# Substitutions in a minibinder against peptidase inhibitor I78

Target, peptidase inhibitor I78 from Sphingomonadales (possibly a single domain): MIHTGKLIAILPAAALAACATTSANEPGTPDAGNAETAMCDPAAAQSYVGQKATPQVGEQILDATGARQLRWGPPRTAFTMDFRQDRVNVMYDDAMTITQVTCG

Starting binder, 83 residues: DDDDDDERAERVARNAIINMQEMLQQFQALKARGASADEIDRLRNNMRYFLREFIEYLRERGNEPMFRRFLRIFRRFLRIIDQ

A model of the two together, with the target as the first chain:
């Protein structure tokens, strides 16, 4: 025997136009990301093509490109190119002469 | 100042260790798959060149304990590839 209905008055709260103004305009702040991410400018190091592959030249390439990592690439070796924005790759030949400078 | 030069040399040495480890993996893979003696010797000679250059580069920069540790690591790589 059941004879009481509970009146549940559910008022629909009109979701106000809260605002289209929106917080949608606030993507993550790109400024903080720049401070942590080194960039690599390969154009700054093209004058080193033709020079000898030595640690001192490598130091100069790091300074010129802004890269954090340098990878010497020996001839006829297939290193996998996983892209790294902060790495400079310095390729050289059997005479230890730098042939190519790239970022990645 | 000398502190800037030491920091730069430390960065060069740390990068070189990672790079020589990658080359050592290639060297060992060549041997494991029975590559020709010429292929193996070319990579060995290439690695020996860089290891000697990094050793000399660090010896010119002083006696800091960190640089001595890097020198031991590079000399260990030389022993591995010459075996």
């Amino acid at each position: 025997m059941i004879h009481t209905g509970k009146l549940i008055a559910i008022l629909p709260a009109a979701a106000l136009a809260a605002c289209a103004t929106t917080s949608a305009n606030e993507p993550g702040t790109p400024d903080a990301g720049n401070a942590e991410t080194a960039m690599c400018d390969p154009a700054a190091a093209q004058s080193y093509v033709g020079q000898k592959a030595t640690p001192q030249v490598g130091e100069q390439i790091l300074d010129a490109t802004g890269a954090r990592q340098l990878r010497w690439g020996p001839p006829r070796t297939a290193f996998t190119m996983d892209f790294r924005q902060d790495r400079v790759n310095v390729m050289y030949d059997d005479a230890m002469t730098i042939t190519q400078v790239t970022c990645g | 100042d000398d502190d800037d030069d030491d920091e730069r040399a430390e960065r060069v040495a740390r990068n070189a260790i990672i790079n020589m480890q990658e080359m050592l993996q290639q060297f060992q893979a060549l041997k494991a798959r029975g590559a020709s003696a010429d292929e193996i010797d070319r990579l060995r000679n290439n690695m020996r060149y860089f290891l000697r250059e990094f050793i000399e580069y660090l010896r010119e920069r002083g006696n800091e304990p960190m640089f001595r540790r890097f020198l031991r690591i590079f000399r260990r790589f030389l022993r591995i590839i010459d075996q």

Two binder helices formed the interface. The first ran past the target's Glu59, Gln69, Trp72 and Phe79, while the second lay against its Ala53, Pro55, Trp72, Tyr92 and Met96. All structures and binding effects here are computational estimates, not measurements.

Each mutant was made from, and compared with, the best design so far, called the baseline. Substituted residues belong to the binder, and their contact partners to the target.

## Serine in place of Asn46

Asn46, on the second helix, touched and hydrogen-bonded to Tyr92. With serine, the modelled interface was essentially unchanged, and the baseline stood. Serine kept both interactions, suggesting that a smaller polar group sufficed, and binder Arg42 gained a salt bridge to Asp94.

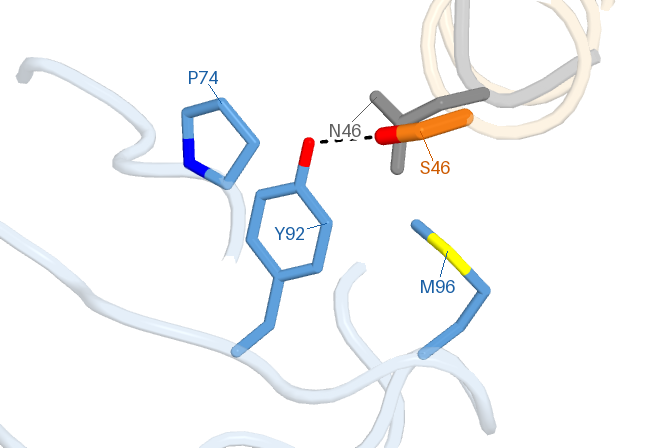
Serine in place of Asn46 near Pro74, Tyr92 and Met96, with the old side chain gray, the new one orange and target residues blue. Each close-up shows one of several predicted models, with close polar atoms joined by dashes; some don't hold up in repeat predictions, and the text doesn't count them.

## Tyrosine in place of Phe54

Phe54, on the second helix, rested against Pro55. Tyrosine was computed to be favorable, and this mutant became the baseline. The ring stayed on Pro55 while a hydrogen bond to Trp72 appeared. The added hydroxyl probably supplied a polar link without sacrificing the fit between ring and proline.

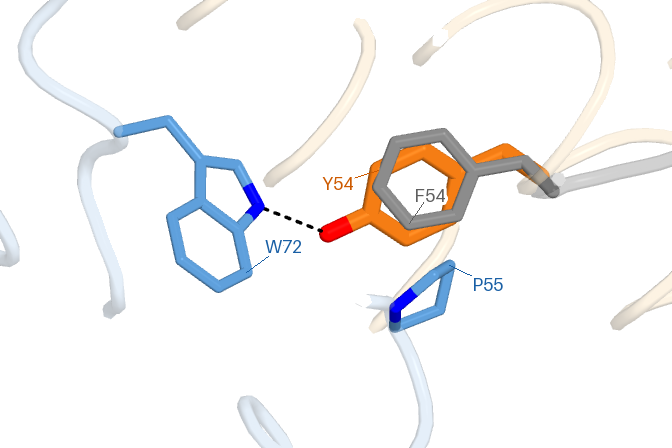
Tyrosine in place of Phe54, with target Pro55 and Trp72.

## Phenylalanine in place of Asn19 and valine in place of Gln26

On the first helix, Asn19 touched Arg71 and Trp72 and hydrogen-bonded to the Trp72 backbone. Gln26 touched Phe79 and bonded to the Ala78 backbone. The double mutant matched the baseline in silico and was not retained.

Phe19 met Trp72, Pro74 and Phe79, and Val26 met Thr77 and Phe79. New nonpolar contact may have offset the loss of both hydrogen bonds and of contacts made by binder Asn15, Met23 and Leu43.

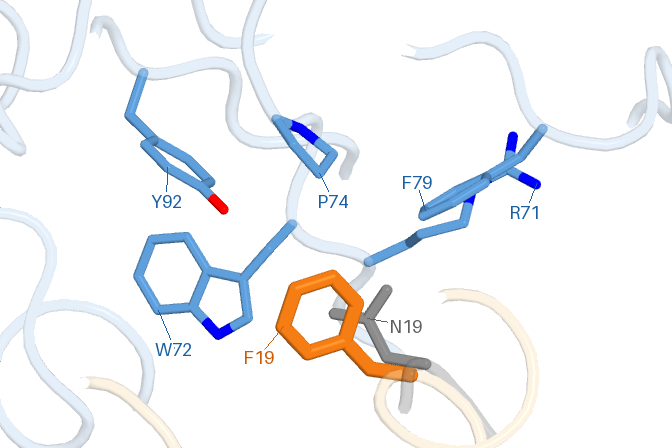
Phenylalanine in place of Asn19, with target Arg71, Trp72, Pro74, Phe79 and Tyr92.

## Isoleucine in place of Phe50

Phe50, on the second helix, sat among Ala53, Trp72, Tyr92 and Met96. The modelled interface deteriorated with isoleucine, so phenylalanine stayed. Ile50 reached only Trp72 and Tyr92. The smaller, branched side chain probably could not span this hydrophobic patch as the ring had.

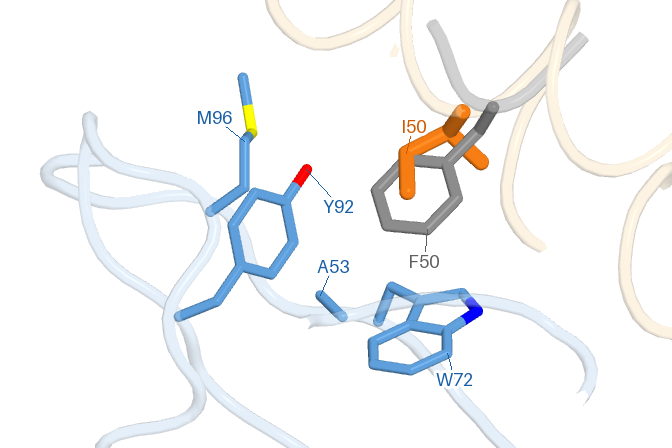
Isoleucine in place of Phe50, with target Ala53, Trp72, Tyr92 and Met96.

## Phenylalanine in place of Asn46

This substitution removed the amide that bonded to Tyr92. Its computed effect was neutral, and it was set aside. The ring touched Pro74, Pro75, Tyr92, Asp94 and Met96, perhaps compensating for the lost bond. Taken with serine, it suggested a position tolerant of different sizes and polarities.

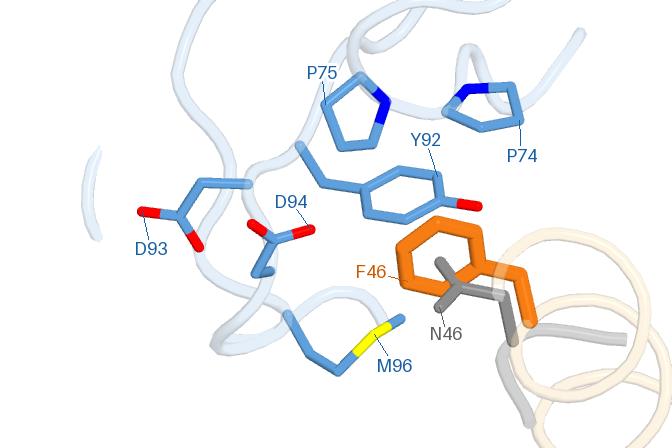
Phenylalanine in place of Asn46, with target Pro74, Pro75, Tyr92, Asp94 and Met96.

## Arginine in place of Tyr54

Tyr54 lay against Pro55 and hydrogen-bonded to Trp72. The arginine mutant underperformed by a wide margin in silico and was discarded. Arg54 touched both residues but made no hydrogen bond, and binder Phe50 lost Ala53 and Tyr92. A flexible, charged chain probably suited this largely nonpolar surface poorly, despite new contacts at binder Asn46.

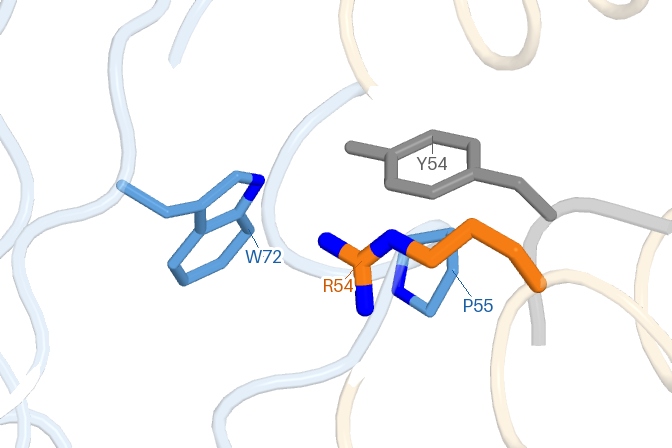
Arginine in place of Tyr54, with target Pro55 and Trp72.

## Leucine in place of Tyr54

Leucine offered an aliphatic alternative to the ring bridging Pro55 and Trp72. It was computed to be strongly unfavorable, and tyrosine remained. Leu54 touched only Pro55. Phenylalanine had also lacked the hydrogen bond yet trailed tyrosine by less, so the aromatic ring itself probably mattered too.

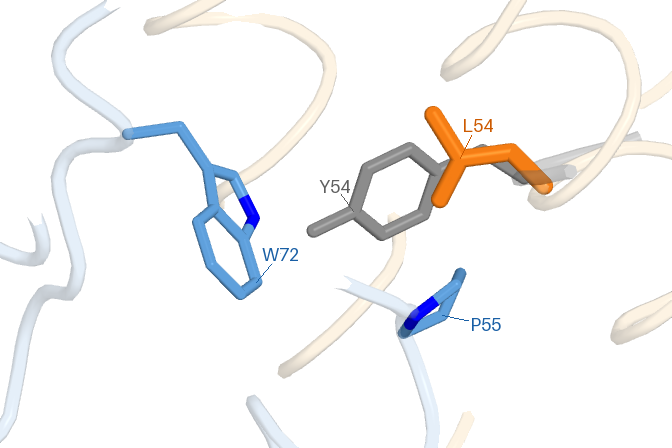
Leucine in place of Tyr54, with target Pro55 and Trp72.

## Lysine in place of Arg42

Arg42, on the second helix, lay near the similarly charged Arg76. Lysine made no appreciable difference to the modelled interface and was not kept. Its positive charge also sat near Arg76, so any repulsion presumably persisted.

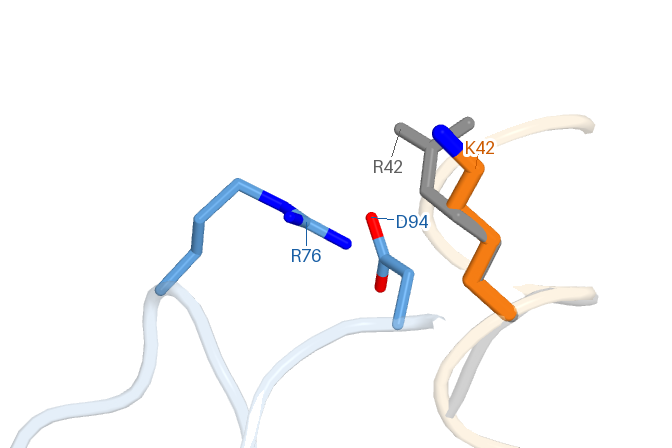
Lysine in place of Arg42, with target Arg76 and Asp94.

## Methionine in place of Gln26

Gln26 contacted Phe79 and the Ala78 backbone. In silico, the methionine mutant was level with the baseline, which stood. Met26 gave up the hydrogen bond and lay against Thr77 and Phe79, apparently an even trade.

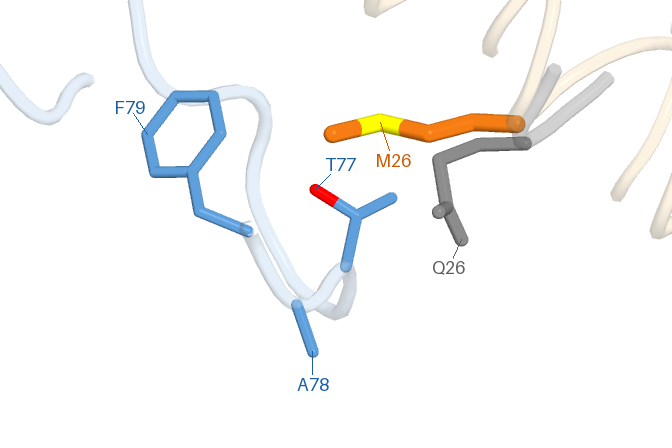
Methionine in place of Gln26, with target Thr77, Ala78 and Phe79.

## Tyrosine in place of Asn19

Asn19 contacted Arg71 and Trp72, including the latter's backbone. With tyrosine, the modelled interface deteriorated sharply, and the mutant was dropped. Tyr19 touched Trp72 and Pro74 and hydrogen-bonded to Tyr92, while binder Asn15, Met23 and Gln26 lost contacts.

The long side chain may have crowded the site. However, the neutral mutant containing Phe19 had similar losses, so the contacts did not fully explain the decline.

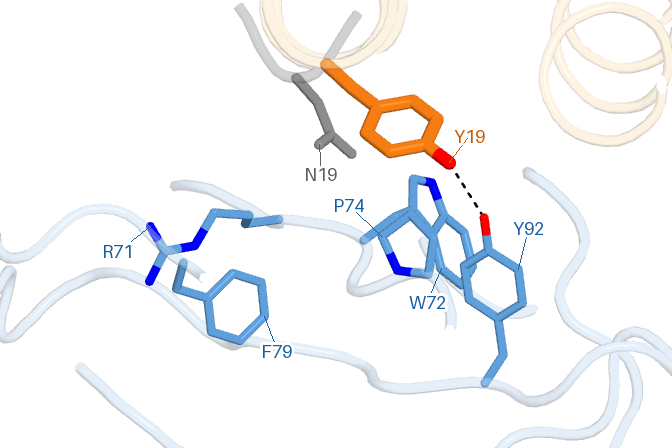
Tyrosine in place of Asn19, with target Arg71, Trp72, Pro74, Phe79 and Tyr92.

## Glutamate in place of Tyr49 and tyrosine in place of Arg61

On the second helix, Tyr49 touched Met96 and hydrogen-bonded to the Ala53 backbone, while Arg61 formed a salt bridge with Glu59. The pair was computed to be highly unfavorable and was not adopted. Glu49 kept only Met96, and Tyr61 found no stable partner. Losing either polar link could have been costly, but their effects could not be separated.

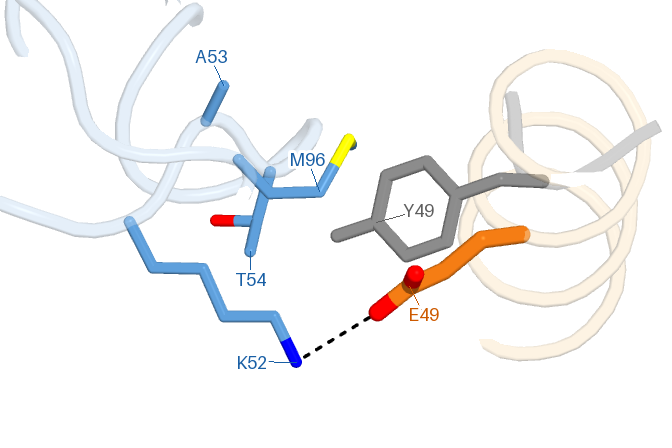
Glutamate in place of Tyr49, with target Lys52, Ala53, Thr54 and Met96.

## Proline in place of Tyr54

Proline replaced the side chain linking Pro55 and Trp72. This mutant greatly underperformed in silico, leaving the baseline in place. Pro54 made no lasting target contact, and binder Asn19, Met23 and Gln26 also lost contacts. Lacking a backbone amide hydrogen, proline may additionally have distorted the helix.

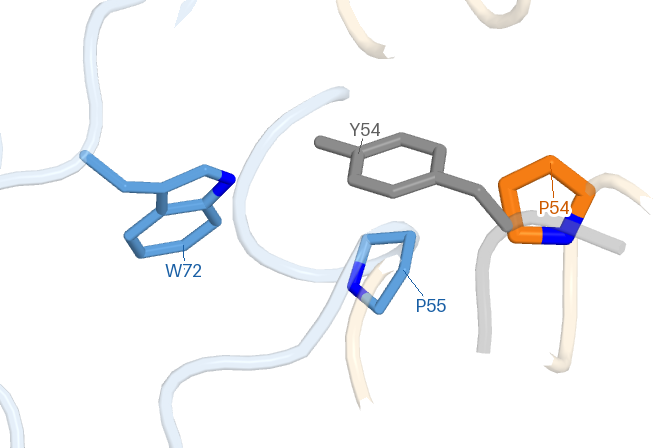
Proline in place of Tyr54, with target Pro55 and Trp72.

## Tyrosine in place of Gln26 and tryptophan in place of Leu43

Gln26 contacted Ala78 and Phe79, and Leu43, on the second helix, touched Pro74. The modelled interface held steady, and neither substitution was carried forward. Both rings reached Thr77 and Phe79, and Trp43 kept Pro74. The added contact may have been cancelled by the loss of the Ala78 hydrogen bond and of binder Met23's contact with Trp72.

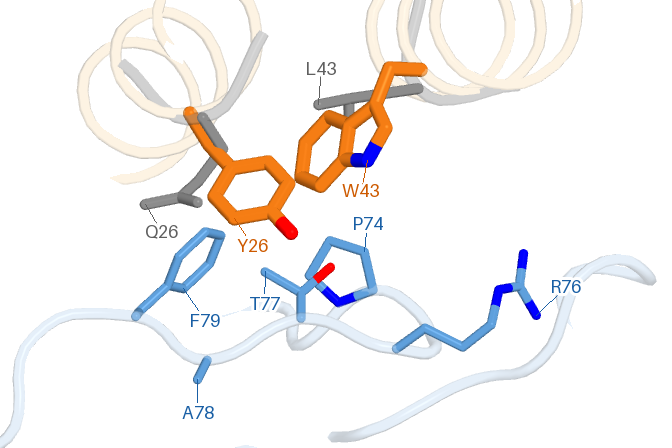
Tyrosine in place of Gln26 and tryptophan in place of Leu43, with target Pro74, Thr77, Ala78 and Phe79.

## Phenylalanine in place of Asn15 and histidine in place of Asn19

On the first helix, Asn15 touched Gln69 and hydrogen-bonded to the Arg68 backbone, while Asn19 contacted Arg71 and Trp72. The double mutant outperformed the baseline in silico and replaced it.

Phe15 lay against Leu62, Gln69 and Leu70. His19 touched Trp72 and Tyr92 and hydrogen-bonded to the latter. The binder shifted, forming hydrogen bonds from Gln26 to Thr77 and from Asn46 to Asp94, while its Met23, Gln26 and Leu43 lost some nonpolar contacts.

Covering the target leucines and fitting a compact polar ring beside Trp72 may both have helped, but neither substitution was tested alone. The Tyr92 bond was evidently no guarantee of a gain, since Tyr19 had also made one.

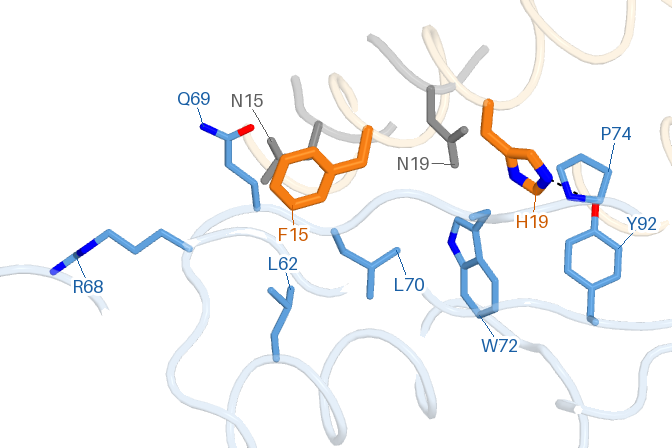
Phenylalanine in place of Asn15 and histidine in place of Asn19, with target Leu62, Gln69, Leu70, Trp72 and Tyr92.

## Alanine in place of Gln25

Gln25, on the first helix, had no consistent target contact. Alanine was computed to be neutral and was not retained. It too stayed clear of the target, which probably explained the result.

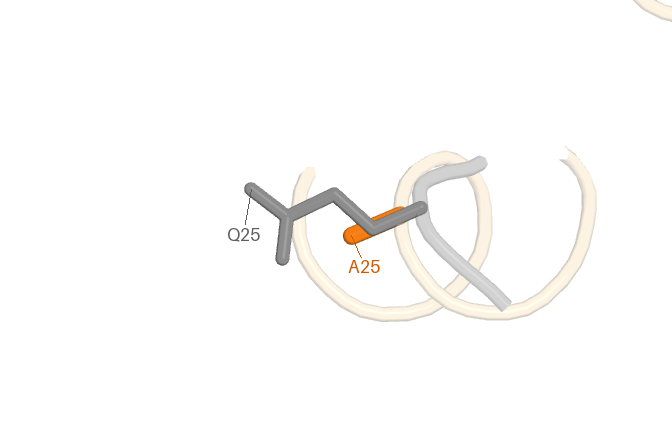
Alanine in place of Gln25, with no target residue close enough to draw.

## Alanine in place of Asp3

Asp3 lay near the binder's amino terminus, off the interface. The mutant performed like the baseline in silico, so aspartate stayed. Ala3 also lacked a partner, suggesting that this charge contributed little to predicted binding.

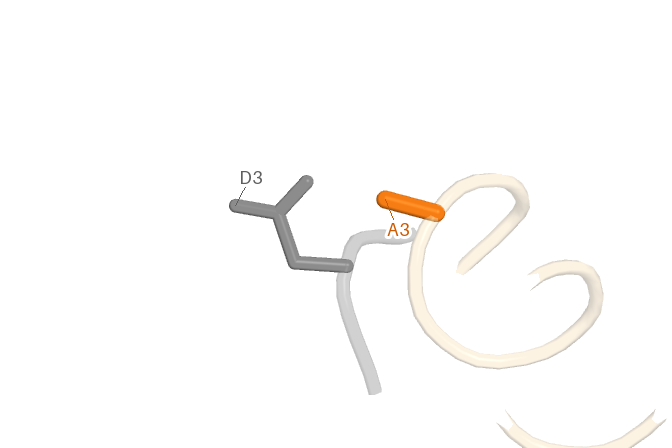
Alanine in place of Asp3, with no target residue within drawing range.

## The final design

The best design combined Phe15, His19 and Tyr54: DDDDDDERAERVARFAIIHMQEMLQQFQALKARGASADEIDRLRNNMRYFLREYIEYLRERGNEPMFRRFLRIFRRFLRIIDQ

It far outperformed the starting binder in silico, and its interface was predicted with confidence.

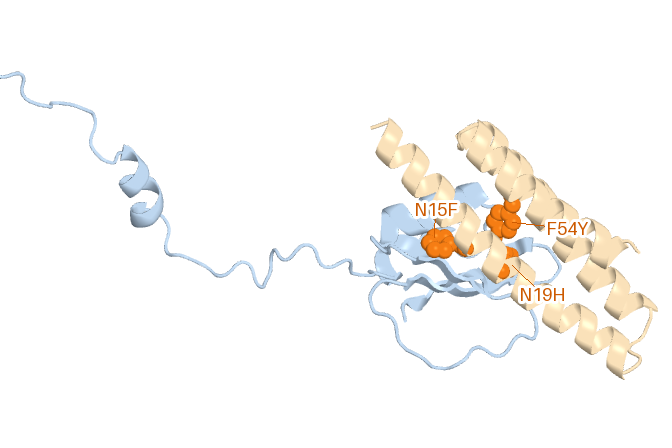
The final complex, with the target pale blue, the binder pale orange and side chains differing from the start as orange spheres.

## What the target wants from a binder

The predictions favored aromatic side chains on the binder's second helix: phenylalanine at position 50 across Ala53, Trp72, Tyr92 and Met96, and tyrosine at 54 between Pro55 and Trp72. On the first helix they favored, as a pair, phenylalanine at 15 over Leu62 and Leu70 and histidine at 19 beside Trp72 and Tyr92.

Polar links completed the modelled interface. Binder Tyr49 bonded to the Ala53 backbone and Tyr57 to Glu59, while Arg8 and Arg61 met the acidic patch around Glu59. Positions 8 and 57 were never varied. Binder positions 3, 25, 26, 42, 43 and 46 tolerated the substitutions tried, without computed gain.

The predictions argued against isoleucine at 50, against arginine, leucine or proline at 54, against tyrosine at 19, and against combining Glu49 with Tyr61. Extra bulk toward the target's Pro74 and Phe79 brought no predicted advantage.